Mutating a minibinder against a DUF4832 domain-containing protein

The target was a DUF4832 domain-containing protein from Cystobacterineae, possibly a single domain of the full protein. The site lay mostly on its β-strands and neighbouring loops, where hydrophobic patches sat among largely acidic side chains. All structures and binding outcomes here were computed, and none was measured.

Target sequence: MSKGYLVLFMDLPNGSLGAAFPPAGKGSVDLSNNFLGRQEIGYYEAELSPGTYARLKQLHGGIDFSALPVTTELPPDTKTVSVGESSDGEDIDTRTFPLHAVPDALEPLLNEMRKAAEHMLTRPLRVLRGEGAPTSPRFPLEKPVSFEVTLRNVGTQAIETENPFVPHAPDRTNLRLLVTKDKQPGQLREGDSLWMELGMENVHPPEGQKPPEGRRLTMKPGAELRFVVRKKMLSAPGPYRAALTYFTSRGERGLETMEGQLTLDLGRFEVVQSAPNAQP

Starting binder, 94 residues: MKPVFKHYMRMSKNMRIIVQLLRRLAKKGFISAKEAKDLILSNPDMTFEDVEKYLEELGDDSPEMQRVLRYVRAAREYAKTEPQRNVLKTYFGV

Predicted starting complex, target first:
């Protein structure tokens, strides 16, 4: 069991981080929901530097948690940090605080945990990285917009993940596309964005390639999965920006499965008013 | 260590909130501690929608259960649009 593990859960601006700090061996970070500045999800691990666990344990043991504010049922949109210890392996008892009201007594512990977690993030073990871009800077109004997407296993172990070419649910893939008007001074954001679940007709293999088969794919270290997302959806000319969300759920195979949500910045493009079929 | 601890560390924030709610309900006697543990270990990917259905099926009309249900329903609605809001915040810097 995980006796003596110290744990950290921390909300990030656009995602979340979980970290574990064992009495001996490697510490770990799990990113199950990325932030756009880091287009990666998965599992990272690294050896703790000498003395790190002992210092974390000393800091944790020096905190009188019974003297700290009790937080219950925070509003759902509250960003939080949680710290705790897995003393018996059956329960992981954490204390949760809003990020805007972290008790001063916790700051030394959180700072050391964050430093160790940041180091672990430099050591991907089972990590899916994504990138994408529009296939053109401009699309005619009546034509589909399209994006090239690459997912890559940047870790050192094989991963199992969901196949975007196979239905995730009836008539839907595990992909969602967000398209919004690009930001302009004074422009309201809502009302100009579309969030759509993509069907199989919207997901294509690279030219000349067959899509991989099976609900789940095994990706060895360095393996890439490439696809094109194509959707006819925009009704007005102008500048746009897009993002793609790739969902993957836990499997039951012997390989460590990817689980979570990977959101990719697909970048900017323009939709232009078409001329009649006279353009050269 | 691996089964229970691994499931916990891979839980989403939403699942961790659900775990806290279920444990609180067990401490207050609305469900047994065994039932709460079994749910958590058997369903590492519960959604607020799943929890809402479970709590509704208990049929407990007490004021505290109704308050928990209101919270779960609000959390369910927030979760539906959180990915969109996070992307928009990043693009527009809010």
């Amino acid at each position: 069991m995980s006796k003596g593990y110290l744990v950290l859960f921390m909300d990030l601006p656009n995602g979340s981080l979980g970290a574990a700090f064992p009495p001996a061996g490697k510490g770990s970070v799990d990113l199950s929901n990325n932030f756009l500045g880091r287009q990666e999800i998965g599992y990272y691990e690294a050896e703790l530097s000498p003395g790190t666990y002992a210092r974390l344990k000393q800091l944790h043991g020096g905190i009188d948690f019974s003297a700290l504010p009790v937080t219950t049922e925070l509003p759902p949109d509250t960003k939080t940090v949680s710290v705790g210890e897995s003393s018996d392996g059956e329960d992981i008892d954490t204390r949760t605080f809003p990020l805007h009201a972290v008790p001063d007594a916790l700051e030394p512990l959180l700072n050391e945990m964050r430093k160790a977690a940041e180091h672990m993030l430099t050591r991907p073990l089972r990590v899916l990285r994504g990138e994408g871009a529009p296939t053109s800077p401009r699309f005619p109004l009546e034509k589909p917009v399209s994006f090239e997407v690459t997912l890559r296993n940047v870790g050192t172990q094989a991963i199992e993940t969901e196949n975007p070419f196979v239905p995730h649910a009836p008539d839907r893939t595990n992909l969602r596309l967000l398209v919004t008007k690009d930001k302009q001074p004074g422009q309201l954001r809502e009302g100009d964005s579309l969030w759509m679940e993509l069907g199989m007709e919207n997901v294509h293999p690279p030219e000349g390639q067959k899509p991989p088969e099976g609900r789940r794919l095994t990706m060895k270290p360095g393996a890439e999965l490439r696809f094109v997302v194509r959707k006819k959806m925009l009704s007005a000319p102008g500048p746009y920006r897009a993002a793609l969300t790739y969902f993957t759920s836990r499997g039951e195979r012997g390989l460590e499965t990817m689980e979570g949500q990977l959101t990719l910045d697909l970048g900017r493009f323009e939709v232009v008013q078409s001329a009649p079929n006279a353009q050269p | 260590m691996k089964p229970v601890f691994k499931h916990y560390m891979r839980m989403s924030k939403n699942m961790r909130i659900i775990v806290q709610l279920l444990r609180r309900l067990a401490k207050k006697g609305f469900i047994s501690a065994k039932e709460a543990k079994d749910l958590i270990l058997s369903n590492p990917d519960m959604t607020f929608e799943d929890v809402e259905k479970y709590l509704e099926e208990l049929g407990d009309d007490s004021p505290e259960m109704q308050r928990v249900l209101r919270y779960v329903r609000a959390a369910r609605e927030y979760a539906k649009t959180e990915p969109q809001r996070n992307v928009l915040k990043t693009y527009f810097g809010v």

In the starting model, binder helices 1 and 2 covered the strands around target Phe9 and Ile92. Helix 5 ran past target Pro76 to a second patch around target Leu178 and Trp195. Each trial mutated the best design so far, called the parent. Below, residues belong to the binder unless marked as the target's.

1. V87I with F92Y was predicted to improve binding. On helix 5, Val87 had touched target Leu178 and Ala243, and the larger isoleucine also reached target Phe35, Trp195 and Thr263. Like Phe92, Tyr92 lay against target Thr180, but it added hydrogen bonds to the target's Asp182 and Lys181 backbone. Fuller hydrophobic packing, the new hydroxyl or both may have helped, and both mutations were carried forward.

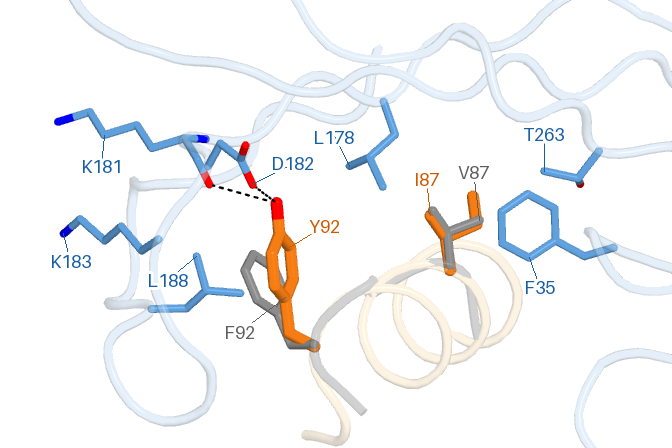
V87I and F92Y near target Phe35, Leu178, Lys181 and Asp182, with old side chains gray, new ones orange and target residues blue. Only one of the repeated predictions is pictured each time, with dashes for its possible hydrogen bonds; the discussion ignores those that don't recur across predictions.

2. M11V with R16W underperformed badly in silico and was dropped. Met11, in a loop, had made no lasting contact, while Arg16 on helix 2 had rested on target Phe9. The variant could not be placed reliably on the target. A rigid indole may have fitted poorly where arginine could bend, though the loop mutation could also have been responsible.

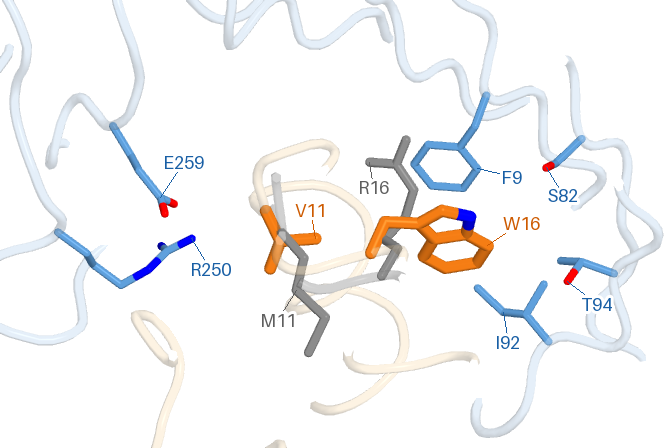
R16W and M11V with target Phe9, Ile92, Thr94 and Arg250.

3. With K13Q and R67A, predicted affinity fell sharply, and the parent stood. Lys13 on helix 2 had formed a salt bridge with target Asp11, as had Arg67 on helix 5 with target Glu73. No dependable complex emerged, plausibly because two charge pairs were removed at once.

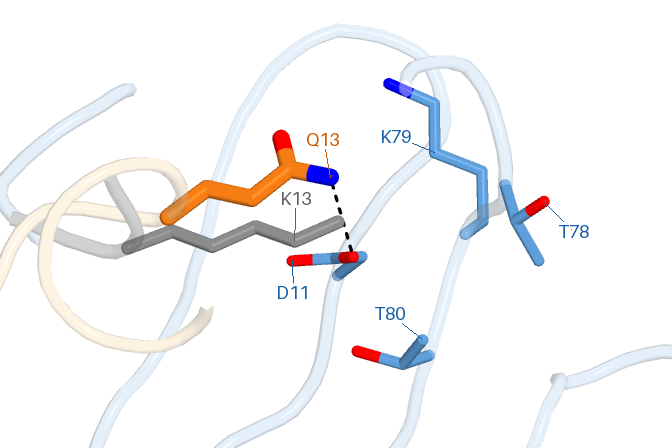
K13Q beside target Asp11 and Thr78.

4. F5L and R10K, both on helix 1, had a positive predicted effect and were kept. Leu5 retained the phenylalanine's contacts with target Tyr5, Ser86 and Ile92 but lost target Val7, so a smaller aliphatic group seemed sufficient. Arg10 had sat close to target Arg250, whereas Lys10 avoided that like charge and lay against target Glu259, which may have eased repulsion.

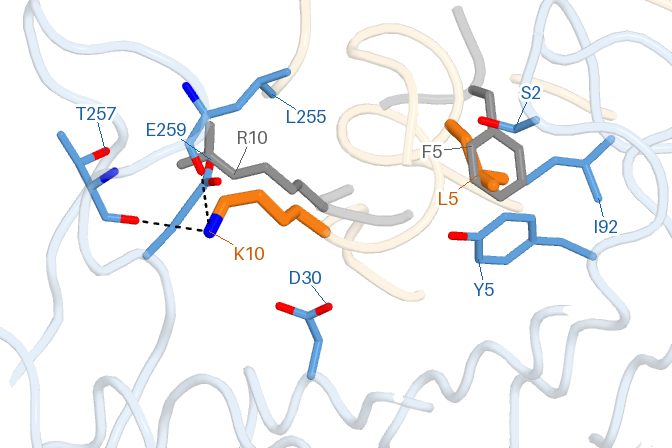
F5L and R10K among target Tyr5, Ile92, Leu255 and Glu259.

5. Y8F with D45L was predicted to impair binding severely, and the pair was discarded. On helix 1, Phe8 met target Ile92 just as tyrosine had. Loop residue Asp45 had lacked a steady partner, and leucine only grazed target Glu259. Elsewhere, Tyr91 lost its hydrogen bond to the backbone of target Ala242, but such modest shifts did not explain so large a drop.

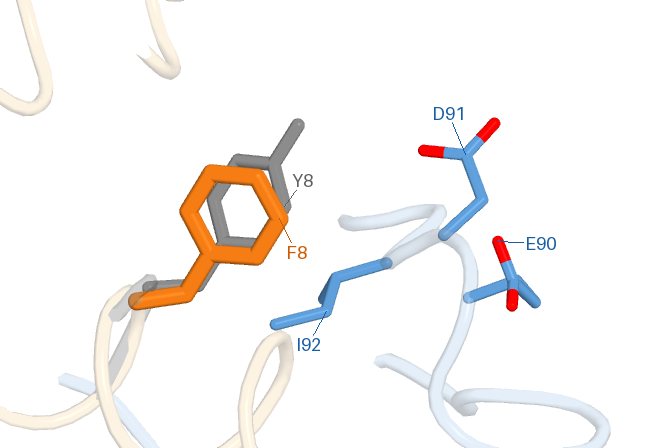
Y8F next to target Glu90, Asp91 and Ile92.

6. K10A with I87R had a strongly negative predicted effect, leaving the parent in place. No trustworthy bound arrangement was found. Alanine could not replace Lys10's hydrogen bonds to the target backbone at Leu255 and Thr257. Arginine would have brought a charge to Ile87's hydrophobic seat by target Leu178 and Trp195, probably at a cost, although the mutations were not separated.

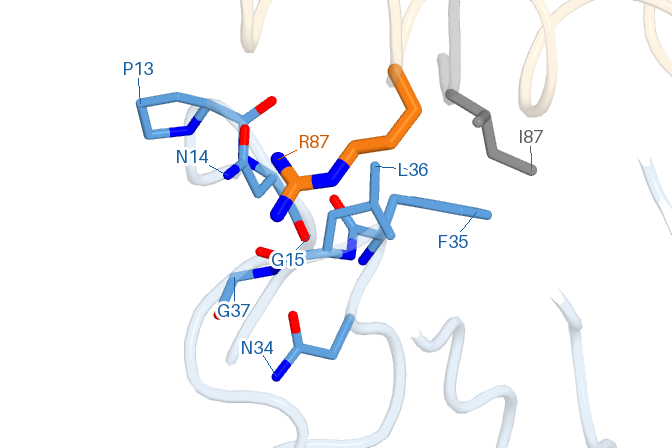
I87R overlaid on the parent's pose, near target Asn14, Phe35 and Leu36.

7. Y8N with V68F sent predicted affinity steeply down, and neither was retained. Tyr8 had covered target Ile92, while Val68 on helix 5 had only brushed target Glu73. The variant's position on the target was uncertain. Small, polar asparagine may have left a hydrophobic surface uncovered, or phenylalanine may have crowded its surroundings.

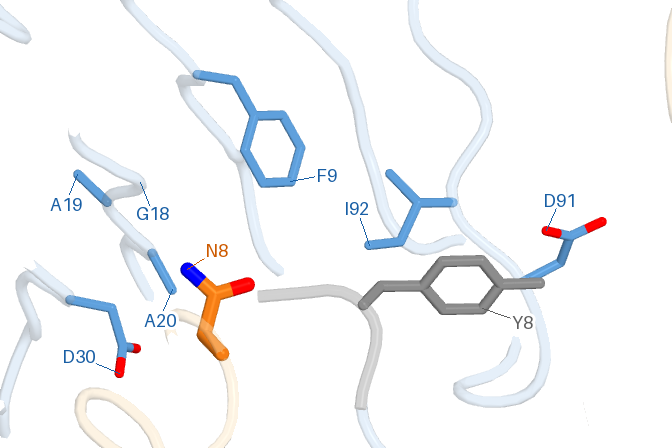
Y8N overlaid on the parent's pose, near target Phe9, Ala20 and Ile92.

8. M46V with P83V outperformed the parent in silico and replaced it. Loop position 46 had no stable target contact before or after. On helix 5, Pro83 had touched target Trp195, and valine added target Thr245. Better packing, or restoring a backbone NH to the helix, could account for the gain, though an indirect effect of Val46 remained possible.

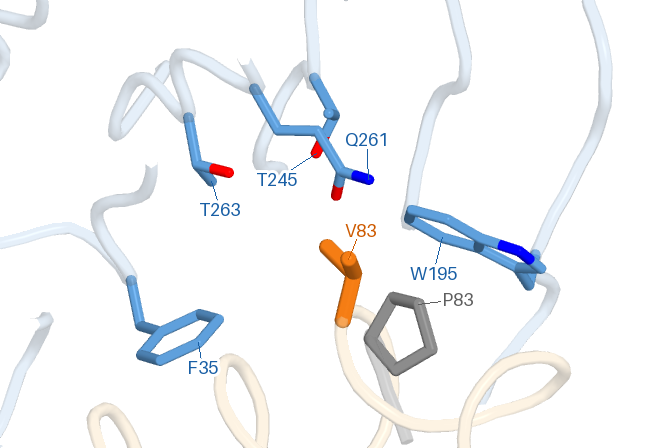
P83V with target Trp195, Thr245 and Gln261.

9. Predicted affinity rose with Y8F and I31E, and both joined the parent. Phe8 preserved the ring's packing against target Phe9, Ile92 and Thr94, giving up a hydrogen bond to the last. Position 31 on helix 3 had no regular target partner either way, so the contacts offered no clear cause. Since Y8F was tolerated here, D45L became the likelier culprit in trial 5, although the parents differed.

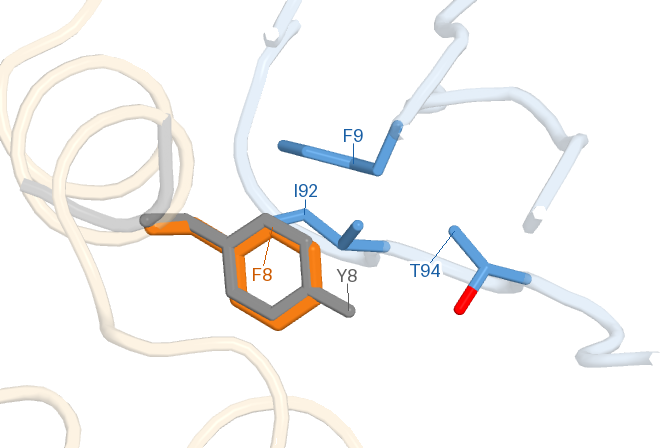
Y8F against target Phe9, Ile92 and Thr94.

10. K6M with Y71H left predicted binding about the same and was not adopted. On helix 1, methionine lost Lys6's contact with target Leu255. On helix 5, tyrosine and histidine alike merely skimmed the loop around target Leu74. Both positions appeared peripheral.

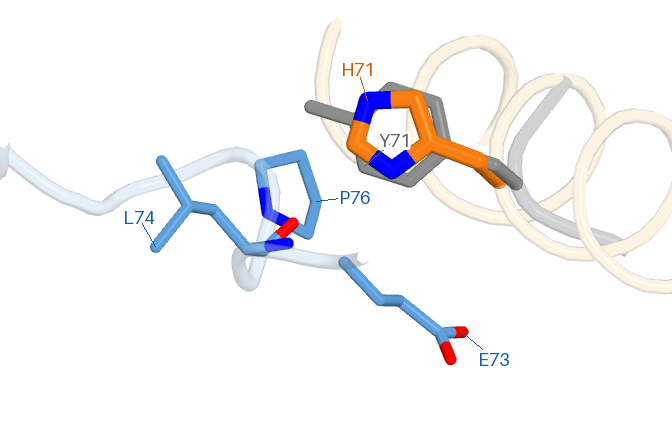
Y71H alongside target Glu73, Leu74 and Pro76.

11. The predicted effect of K6S with R67F was roughly neutral, so the parent stayed. Ser6 scarcely reached target Leu255, and Phe67 kept arginine's packing against target Glu73 without the salt bridge. That bridge therefore looked dispensable, which pointed to Lys13, or to lost bulk at position 67, in trial 3.

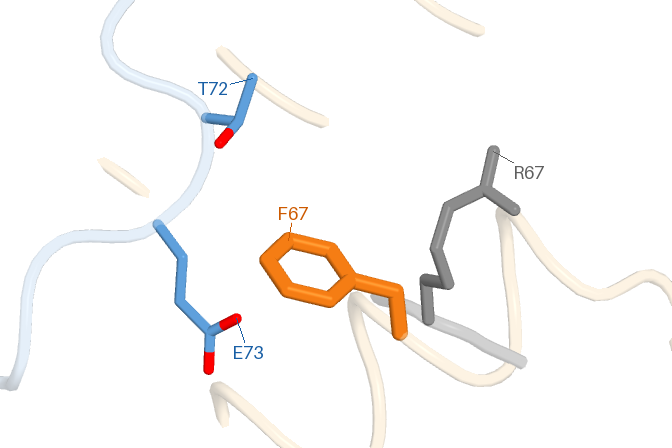
R67F beside target Thr72 and Glu73.

12. R16H with Y92F was predicted to impair binding and was set aside. His16 kept arginine's contact with target Phe9 and gained a hydrogen bond to target Thr94, but Met9 lost its packing against target Phe9. Phe92 still touched target Thr180 and Leu188, without the hydrogen bond to the target's Lys181 backbone. Either mutation could have been responsible, and the added contacts brought no net benefit.

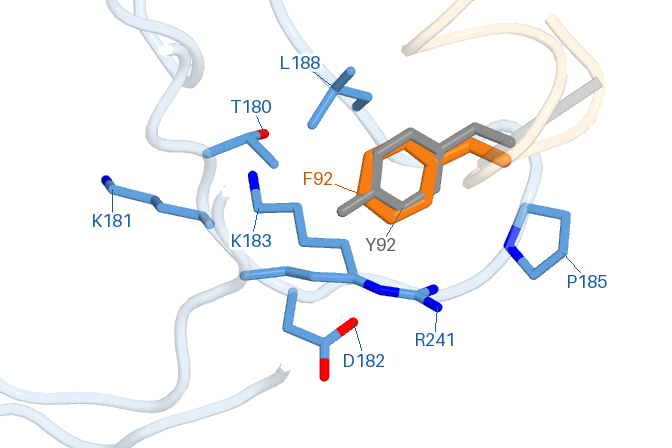
Y92F among target Thr180, Lys181, Asp182 and Leu188.

13. L39F with Q84A underperformed by a wide margin in silico, and the parent was retained. Leu39 on helix 3 had made no persistent target contact, whereas Gln84 on helix 5 had lain against target Trp195. No credible binding geometry was obtained. Alanine may have sacrificed that packing, or phenylalanine may have disturbed the binder's fold.

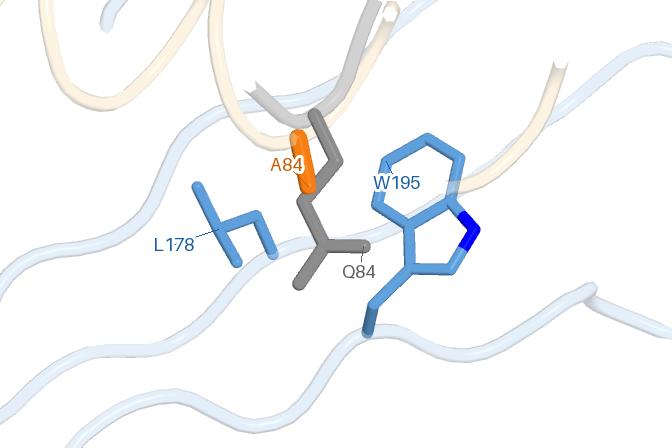
Q84A near target Leu178 and Trp195.

14. P44R with Y92K performed about level with the parent in silico and was not kept. Like Pro44, loop residue Arg44 touched target Arg250, adding a hydrogen bond from its backbone but also a like charge. Lys92 held only target Leu188, and Tyr91 lost its contacts with target Ala243 and Asp265. Either gains offset losses, or the two tyrosines' lost interactions were not essential.

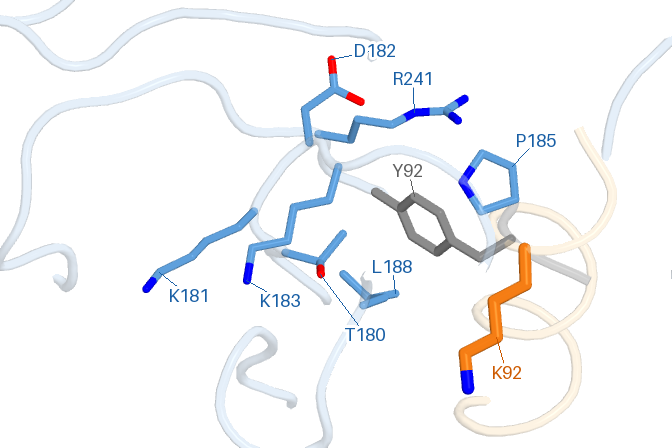
Y92K with target Thr180, Lys181 and Leu188.

The best design came from trial 9 and far outperformed the start in silico. It carried F5L, Y8F, R10K, I31E, M46V, P83V, V87I and F92Y.

Final sequence: MKPVLKHFMKMSKNMRIIVQLLRRLAKKGFESAKEAKDLILSNPDVTFEDVEKYLEELGDDSPEMQRVLRYVRAAREYAKTEVQRNILKTYYGV

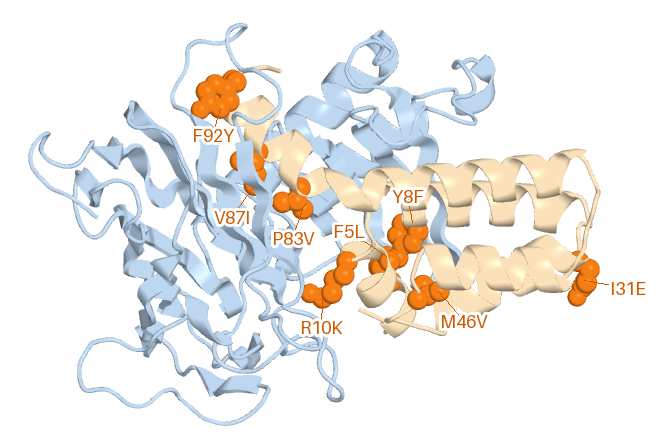
The final complex, with the target pale blue, the binder pale orange and side chains that differ from the start as orange spheres.

Because mutations came in pairs, preferences at single positions remained inferences. The predictions favored hydrophobic side chains on two patches. Leu5, Phe8 and Met9 covered the strands around target Tyr5, Phe9 and Ile92, while branched Val83 and Ile87 fitted around target Trp195 and Leu178, supported by Gln84, Tyr91 and Tyr92. Nearby, the favored design paired Lys10, Lys13 and Arg23 with target Asp30, Asp11 and Asp91 respectively, and kept flexible Arg16 over target Phe9. Positions 6 and 71 appeared permissive, and 67 accepted a large uncharged residue. The predictions disfavored variants that put a charge at 87, a ring at 16, a small polar residue at 8 or leucine at 45, and those that neutralized Lys13 or trimmed Lys10 or Gln84 to alanine.